The target was a MerR family transcriptional regulator from Actinomycetes.

Target sequence: MYAISVAASMVSMEIQNLRVYERRGLLRPDRTEGGTRLYSADDVARLARIRDLLADGLNLAGVARVLDLEDEVDRLRARLDEAGDESGNESGDESGDESGDERRESA

Starting nanobody (VHH), numbered sequentially along the chain: QLQLVESGGGLVQAGGSLRLSCTASGSALNMGWFRQGPGKEREFVAVINTESGATYYVDSVKGRFTISRDNAKNTLYLQMNSLKSEDTAVYYCAALAAVSGKYALYWGKGTRVTVSS

Computed backbone of the complex, before any changes:
């Protein structure tokens, strides 16, 4: 967990921007009992993604939409991994990936 | 996917110096150093932006530690001068990088620094 000044430095952003992104709902850092913001490694990664999307020319509304879609993709991938784990005692084929369908044939 | 390999740790007397190195297997947005002392949580030490060269340090090391980077070699350095016993820790290299379009914070395995009185 990181204080706001550390998180901002790690993504090369102004501290004020981090507060704006929280207020706009783009991320939700934890807080101490004293109300101080704490940023996780995932929060720092999300800030870096926000930085990239803004640099691509999106406004904050567009950034929010992309982040929501990316969050949904992550949730769907996690559910696919759980389904694969049930049959995935067979999945040990590490054929370099690419051509990308790792039918989990192994058990 | 991004691999980070630290080196340069060792035993040193208080007041001495060490230089830590970290080689990354790919590009990163920012790189930095963290440390974990005995019985303590991992804490921030320093970070450098790989493009602008802007740096930031925790107050306890300002004026004693210098972070720098060789962009051509993807190598991060931490010059540690005027070492104190409280600097004893495992030092971890960290990188904020996108791999396959996804950002994550990547960590090395650490290099041990012991400062004896």
């Amino acid at each position: 967990m990181y204080a706001i000044s550390v998180a901002a430095s790690m993504v090369s952003m102004e501290i004020q921007n981090l507060r704006v992104y929280e207020r706009r709902g783009l991320l939700r850092p934890d807080r101490t009992e004293g109300g101080t913001r704490l940023y996780s490694a995932d929060d720092v990664a999300r800030l870096a993604r926000i930085r990239d999307l803004l640099a691509d020319g999106l406004n904050l509304a567009g950034v929010a939409r992309v982040l929501d879609l990316e969050d949904e993709v992550d949730r769907l991938r996690a559910r696919l991994d759980e389904a694969g784990d049930e049959s995935g005692n067979e999945s040990g084929d590490e054929s370099g990936d690419e051509s990308g369908d790792e039918r989990r044939e192994s058990a | 996917q991004l691999q980070l390999v630290e080196s340069g740790g060792g035993l040193v007397q208080a007041g001495g110096s060490l230089r830590l190195s970290c080689t990354a297997s790919g590009s990163a947005l920012n790189m930095g150093w963290f440390r974990q002392g005995p019985g303590k949580e991992r804490e921030f030490v320093a970070v450098i932006n790989t493009e602008s060269g802007a740096t930031y340090y925790v107050d306890s090391v300002k004026g004693r530690f210098t972070i720098s980077r060789d962009n051509a070699k993807n190598t991060l350095y931490l010059q540690m001068n005027s070492l104190k016993s409280e600097d004893t820790a495992v030092y971890y290299c960290a990188a904020l990088a996108a791999v396959s379009g996804k950002y994550a914070l990547y960590w090395g395995k650490g290099t041990r620094v012991t400062v004896s009185s």

All structures and binding outcomes here were computed predictions, not measurements.

## Candidate 1: L96W

L96W replaced a binder leucine that rested against the target's helical residues Val11, Val44 and Ala48. Under this mutation, predicted affinity fell sharply. No reliable pose emerged, perhaps because tryptophan was too bulky for this nonpolar patch.

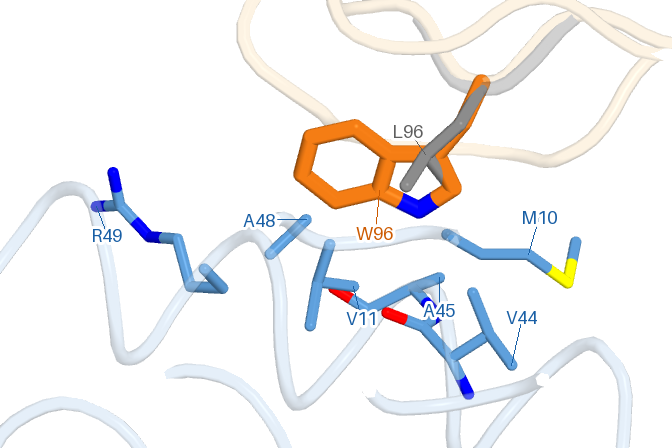
L96W laid onto the earlier pose, with the old side chain gray, the new one orange and target residues, including Val11, Val44 and Ala48, blue. The close-ups each come from a single predicted structure, whose polar contacts are dashed; the description keeps to bonds found in a majority of the models.

## Candidate 2: L105V

L105V shortened a binder side chain that touched target Tyr2, Met10 and Ala41. It left the nanobody a weaker predicted binder than the start. The complex could not be modeled with confidence; valine may have been too short to span those residues.

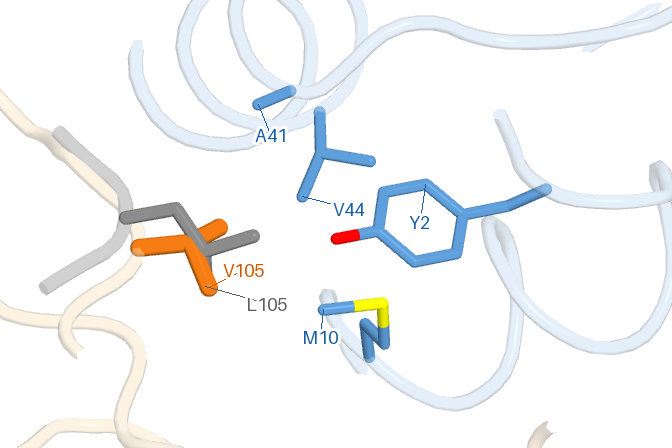
L105V with target Tyr2, Met10, Ala41 and Val44.

## Candidate 3: Y103M

Y103M removed a binder tyrosine that lay along target Ala45, Ala48, Arg49 and Asp52 and hydrogen-bonded to that aspartate. The prediction read as a large loss in affinity. No dependable pose was found. Flexible methionine probably could not replace the flat ring and its hydroxyl.

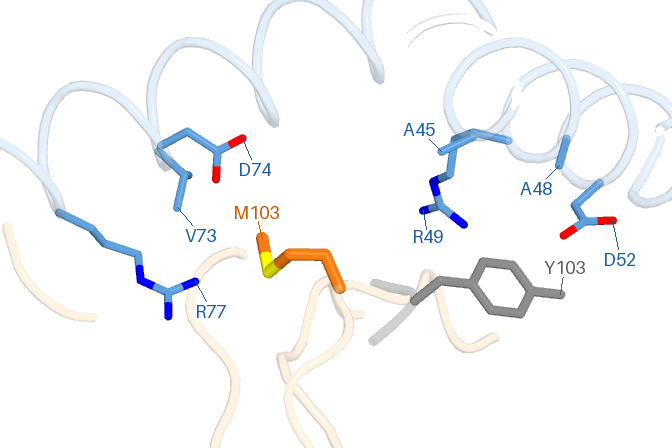
Y103M with target residues including Ala45, Ala48, Arg49 and Asp52.

## Candidate 4: E51D and A98W

E51D and A98W changed two binder residues with no stable target contact. The modeled complex suggested that the pair tightened binding, and it became the best design so far. Binder Trp98 now leaned on target Arg49, while Asp51 found no steady partner and binder Lys102 lost its salt bridge to target Asp74. An indole against arginine was a plausible source of the gain, but neither mutation was tested alone.

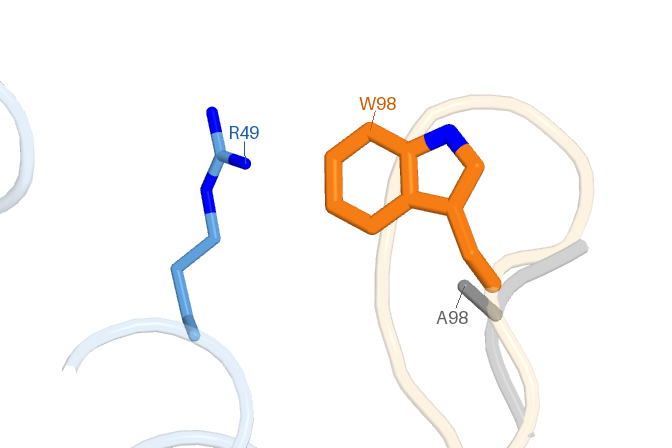
A98W with target Arg49.

## Candidate 5: Y103V

Y103V took away the binder ring that covered target Ala45, Ala48 and Arg49, along with its hydrogen bond to target Asp52. According to the structural model, binding decreased greatly. The variant had no convincing pose, and valine presumably lacked both the reach and the polar tip for this helix face.

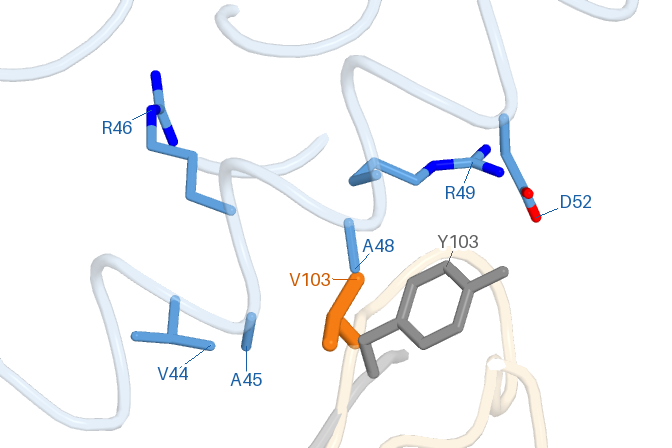
Y103V laid onto the earlier pose, near target Ala45, Ala48, Arg49 and Asp52.

## Candidate 6: S52D

S52D added a negative charge at a binder position without lasting target contact. The binder bearing it was predicted to stick better than the best design so far, and the mutation was kept. The aspartate made no steady contact either, so the contacts did not explain the gain.

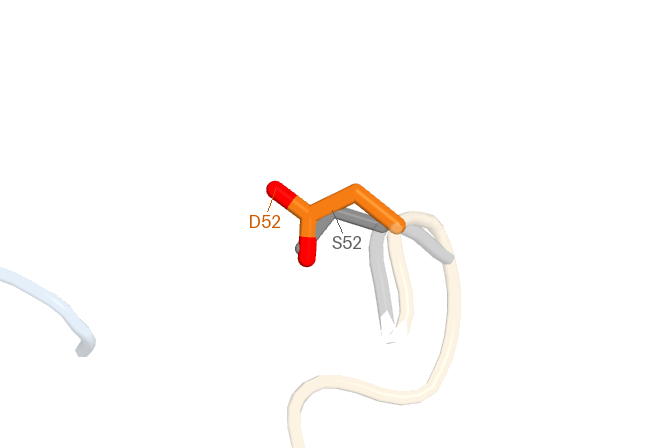
S52D, with the old binder laid onto the new pose and no target residue close enough to draw.

## Candidate 7: L29D

L29D replaced a binder leucine that by then sat against target Ala48. Under this mutation, predicted affinity went up, and it was carried forward. Binder Asp29 formed a salt bridge with target Arg51, which apparently outweighed the nearby like charge of target Asp52. Binder Asn30 also gained a hydrogen bond to that arginine, and Leu96 regained contact with target Val11.

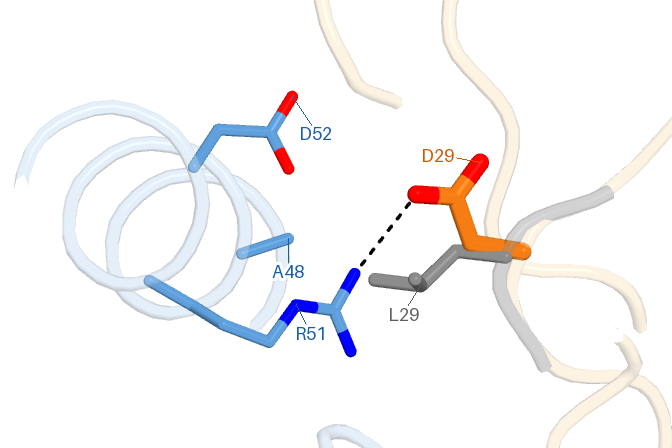
L29D with target Ala48, Arg51 and Asp52.

## Candidate 8: N30S

N30S shortened a binder asparagine that touched target Met10 and hydrogen-bonded to its backbone, as well as to target Ser12 and Arg51. It left the nanobody a weaker binder in the prediction. Serine kept only the backbone bond, probably because its hydroxyl could not bridge as many partners as the amide. Binder Leu96 also lost target Val11 and Ala48, although Tyr103 gained a hydrogen bond to target Arg51.

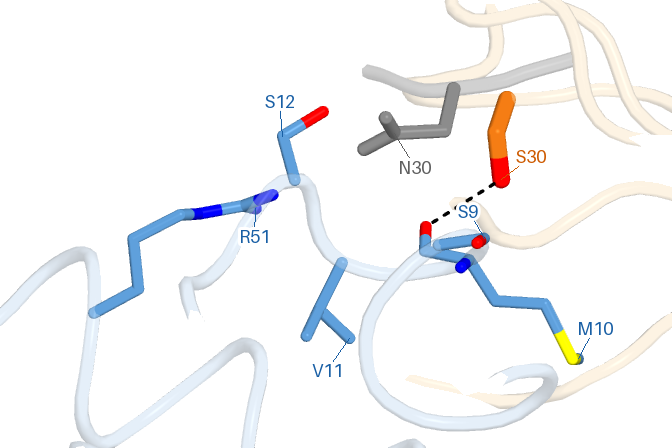
N30S with target residues including Met10, Ser12 and Arg51.

## Candidate 9: N30S and Y103W

N30S again changed the binder's link to target Met10, Ser12 and Arg51, while Y103W enlarged the ring on target Ala45, Ala48, Arg49 and Asp52. The computed result pointed to a large loss in affinity.

Ser30 held only the target's Met10 backbone, whereas Trp103 kept the tyrosine's contacts, including the hydrogen bond. Elsewhere in the binder, Trp107 reached target Tyr2, Leu96 lost target Ala48, and Asp29 no longer sat near target Asp52. Since N30S alone cost less, tryptophan likely added to the loss, though its own contacts did not show why.

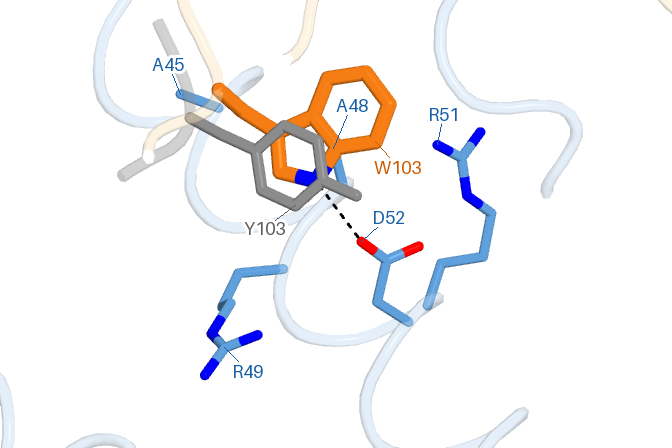
Y103W with target Ala45, Ala48, Arg49, Arg51 and Asp52.

## Candidate 10: N49K and K102Y

N49K replaced a binder asparagine hydrogen-bonded to target Ser12, and K102Y a lysine that only grazed target Asp74. Modeling suggested that the pair greatly loosened binding relative to the best design so far. No trustworthy pose resulted. A long lysine may have fitted poorly beside Ser12, or the charge near Asp74 may have mattered; the effects could not be separated.

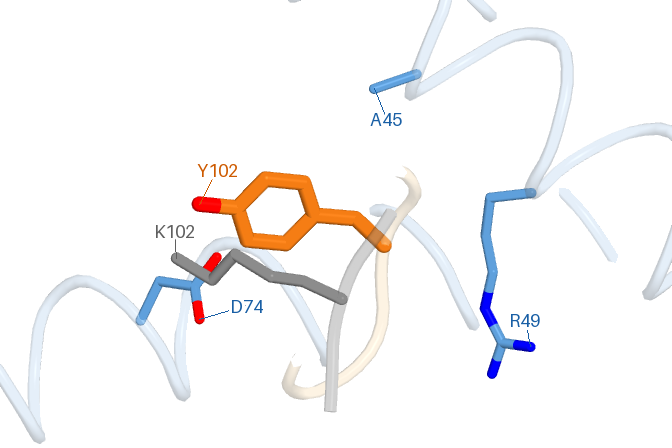
K102Y laid onto the earlier pose, with target Ala45, Arg49 and Asp74.

## Candidate 11: L96Y

L96Y put an aromatic ring where the binder's leucine met target Val11, Val44 and Ala48. According to the model, binding dropped steeply. As with tryptophan, the binder could not be placed reliably, suggesting that this patch suited a compact aliphatic side chain.

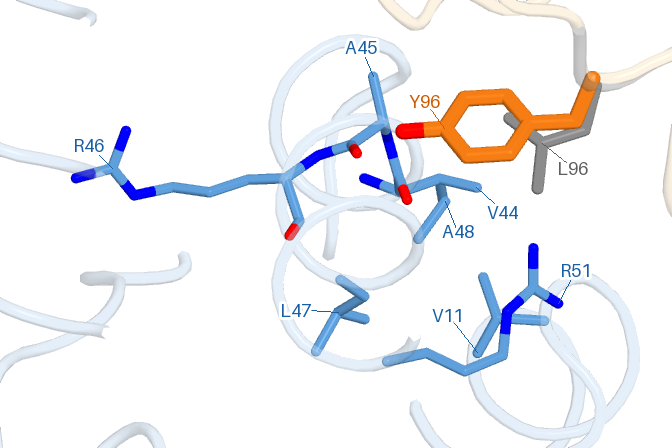
L96Y laid onto the earlier pose, near target Val11, Val44 and Ala48.

## Candidate 12: N49S and L105I

N49S shortened the binder residue bonded to target Ser12, and L105I reshaped the one against target Tyr2, Met10 and Ala41. The binder bearing both was predicted to stick better, and it became the best design so far.

Ser49 preserved the hydrogen bond, and Ile105 added target Val44 to the leucine's contacts. Target Arg51 traded its hydrogen bond with binder Asn30 for one with Tyr103, while binder Leu96 lost target Val11 and Val44. Isoleucine may have filled the nonpolar surface better, but neither mutation could be credited alone.

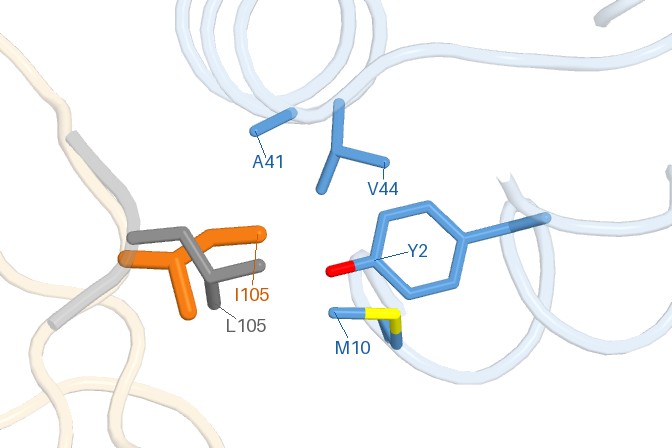
L105I with target Tyr2, Met10, Ala41 and Val44.

## Candidate 13: D29M and Y103W

D29M removed the binder aspartate paired with target Arg51, and Y103W replaced the tyrosine now hydrogen-bonded to target Arg51 and Asp52. Under these mutations, predicted affinity went down.

Met29 lay against target Val11, Ala48 and Arg51, and Trp103 kept the helix contacts but lost the bond to Arg51. That arginine formed a salt bridge with binder Asp51 instead. Binder Asn30 gained a bond to the target's Ser9 backbone, and Leu96 regained target Val11. These additions apparently did not make up for the original polar contacts.

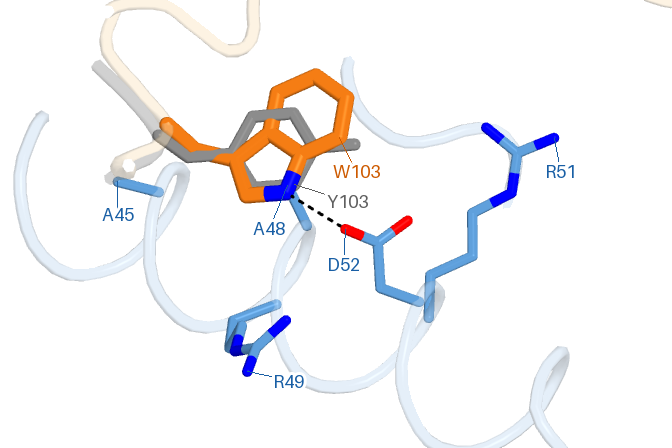
Y103W beside target Ala45, Ala48, Arg49, Arg51 and Asp52.

## Candidate 14: Y103E

Y103E put an acid in place of the binder ring that lay along the helix and bonded to target Arg51 and Asp52. It left the nanobody a far weaker predicted binder. No credible pose emerged. Losing the ring was the likely cause, as with methionine and valine, and repulsion from target Asp52 may have contributed.

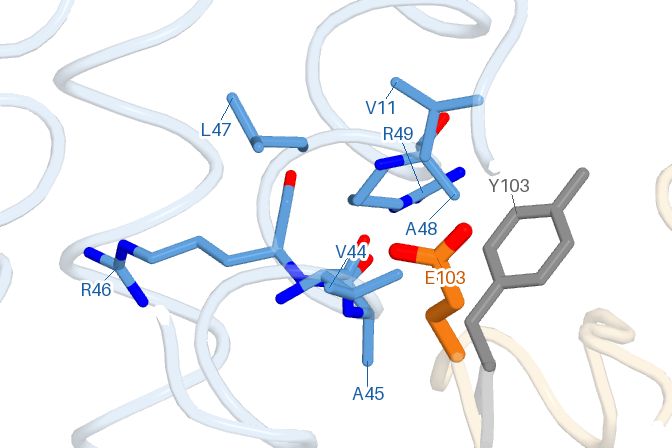
Y103E laid onto the earlier pose, near target Ala45, Ala48 and Arg49.

## Candidate 15: Y103W and I105L

Y103W changed the binder tyrosine bonded to target Arg51 and Asp52, and I105L restored leucine where isoleucine touched target Tyr2, Met10, Ala41 and Val44. The prediction read as a loss in affinity. Trp103 lacked the Arg51 bond and Leu105 no longer reached Val44, while their other contacts remained. Either change could have been responsible.

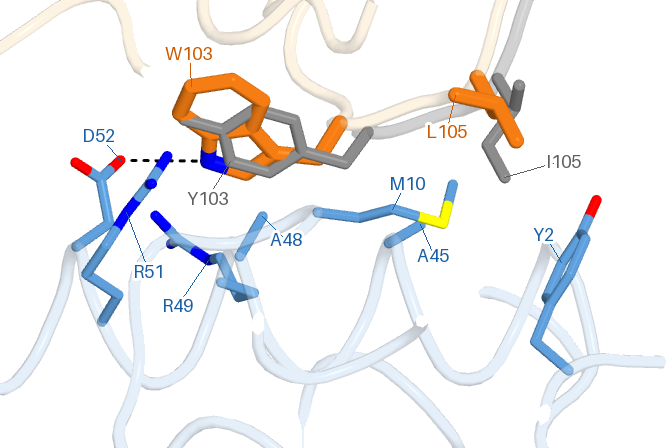
Y103W and I105L with target residues including Tyr2, Met10, Arg51 and Asp52.

## Candidate 16: N30Y

N30Y placed a large ring where the binder's asparagine hydrogen-bonded to target Ser12 and the Met10 backbone. The modeled complex suggested much looser binding than for the best design so far. The binder adopted a different pose, with Tyr30 against target Leu69 and Val73, possibly because the ring did not fit the original polar site.

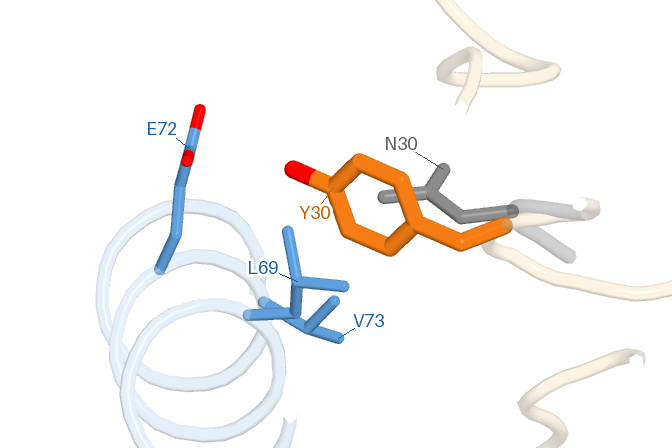
N30Y with target Leu69, Glu72 and Val73, the old binder laid onto the new pose.

## Candidate 17: L96M

L96M replaced the binder leucine, by then touching only target Ala48, with an unbranched side chain. According to the structural model, binding decreased greatly, and no reliable pose was found. Methionine is nonpolar and similar in size, so leucine's branched shape probably mattered as well as its volume.

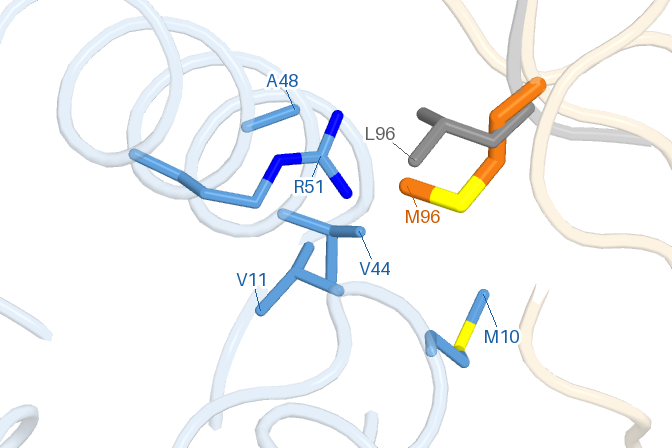
L96M laid onto the earlier pose, near target Val11, Val44 and Ala48.

## The best design and what the predictions favored

Candidate 12 was the best overall, carrying L29D, N49S, E51D, S52D, A98W and L105I. It was predicted to bind far better than the start, with a confidently modeled interface.

Final sequence: QLQLVESGGGLVQAGGSLRLSCTASGSADNMGWFRQGPGKEREFVAVISTDDGATYYVDSVKGRFTISRDNAKNTLYLQMNSLKSEDTAVYYCAALAWVSGKYAIYWGKGTRVTVSS

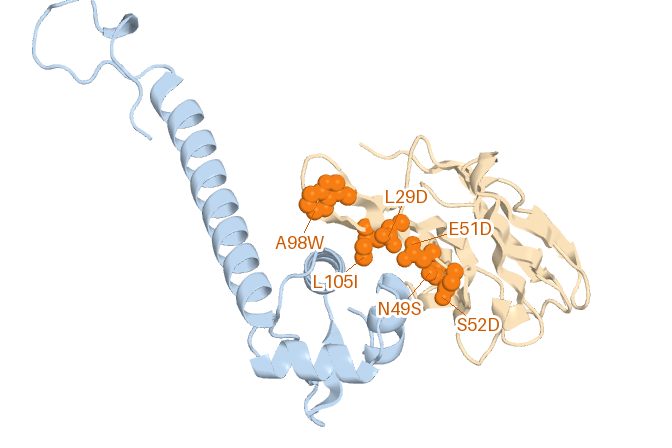
The whole final complex, with the target pale blue, the binder pale orange and side chains that differ from the start as orange spheres.

The predictions favored a binder that covered the target's nonpolar surface with closely fitting side chains: Tyr103 along the helix from target Ala45 to Asp52, Leu96 at target Ala48, and Ile105 across target Tyr2, Met10, Ala41 and Val44. Binder Phe34, Phe44, Val47 and Tyr56 covered more of the target's N-terminal region but were never varied.

Around this core, they favored short polar residues. Binder Asp29 paired with target Arg51, Asn30 bonded to target Ser12 and the Met10 backbone, and Ser49 also bonded to target Ser12. Binder Trp98 on target Arg49 and a salt bridge from Lys102 to target Asp74 completed the interface, while aspartate at binder position 52 helped without steady contact. Asp51 and Trp98 were supported only as a pair, as were Ser49 and Ile105.

The predictions argued against nonaromatic residues at binder position 103, rings or methionine at 96, valine at 105, and serine or tyrosine at 30. They also disfavored N49K together with K102Y, and every tested combination containing Y103W.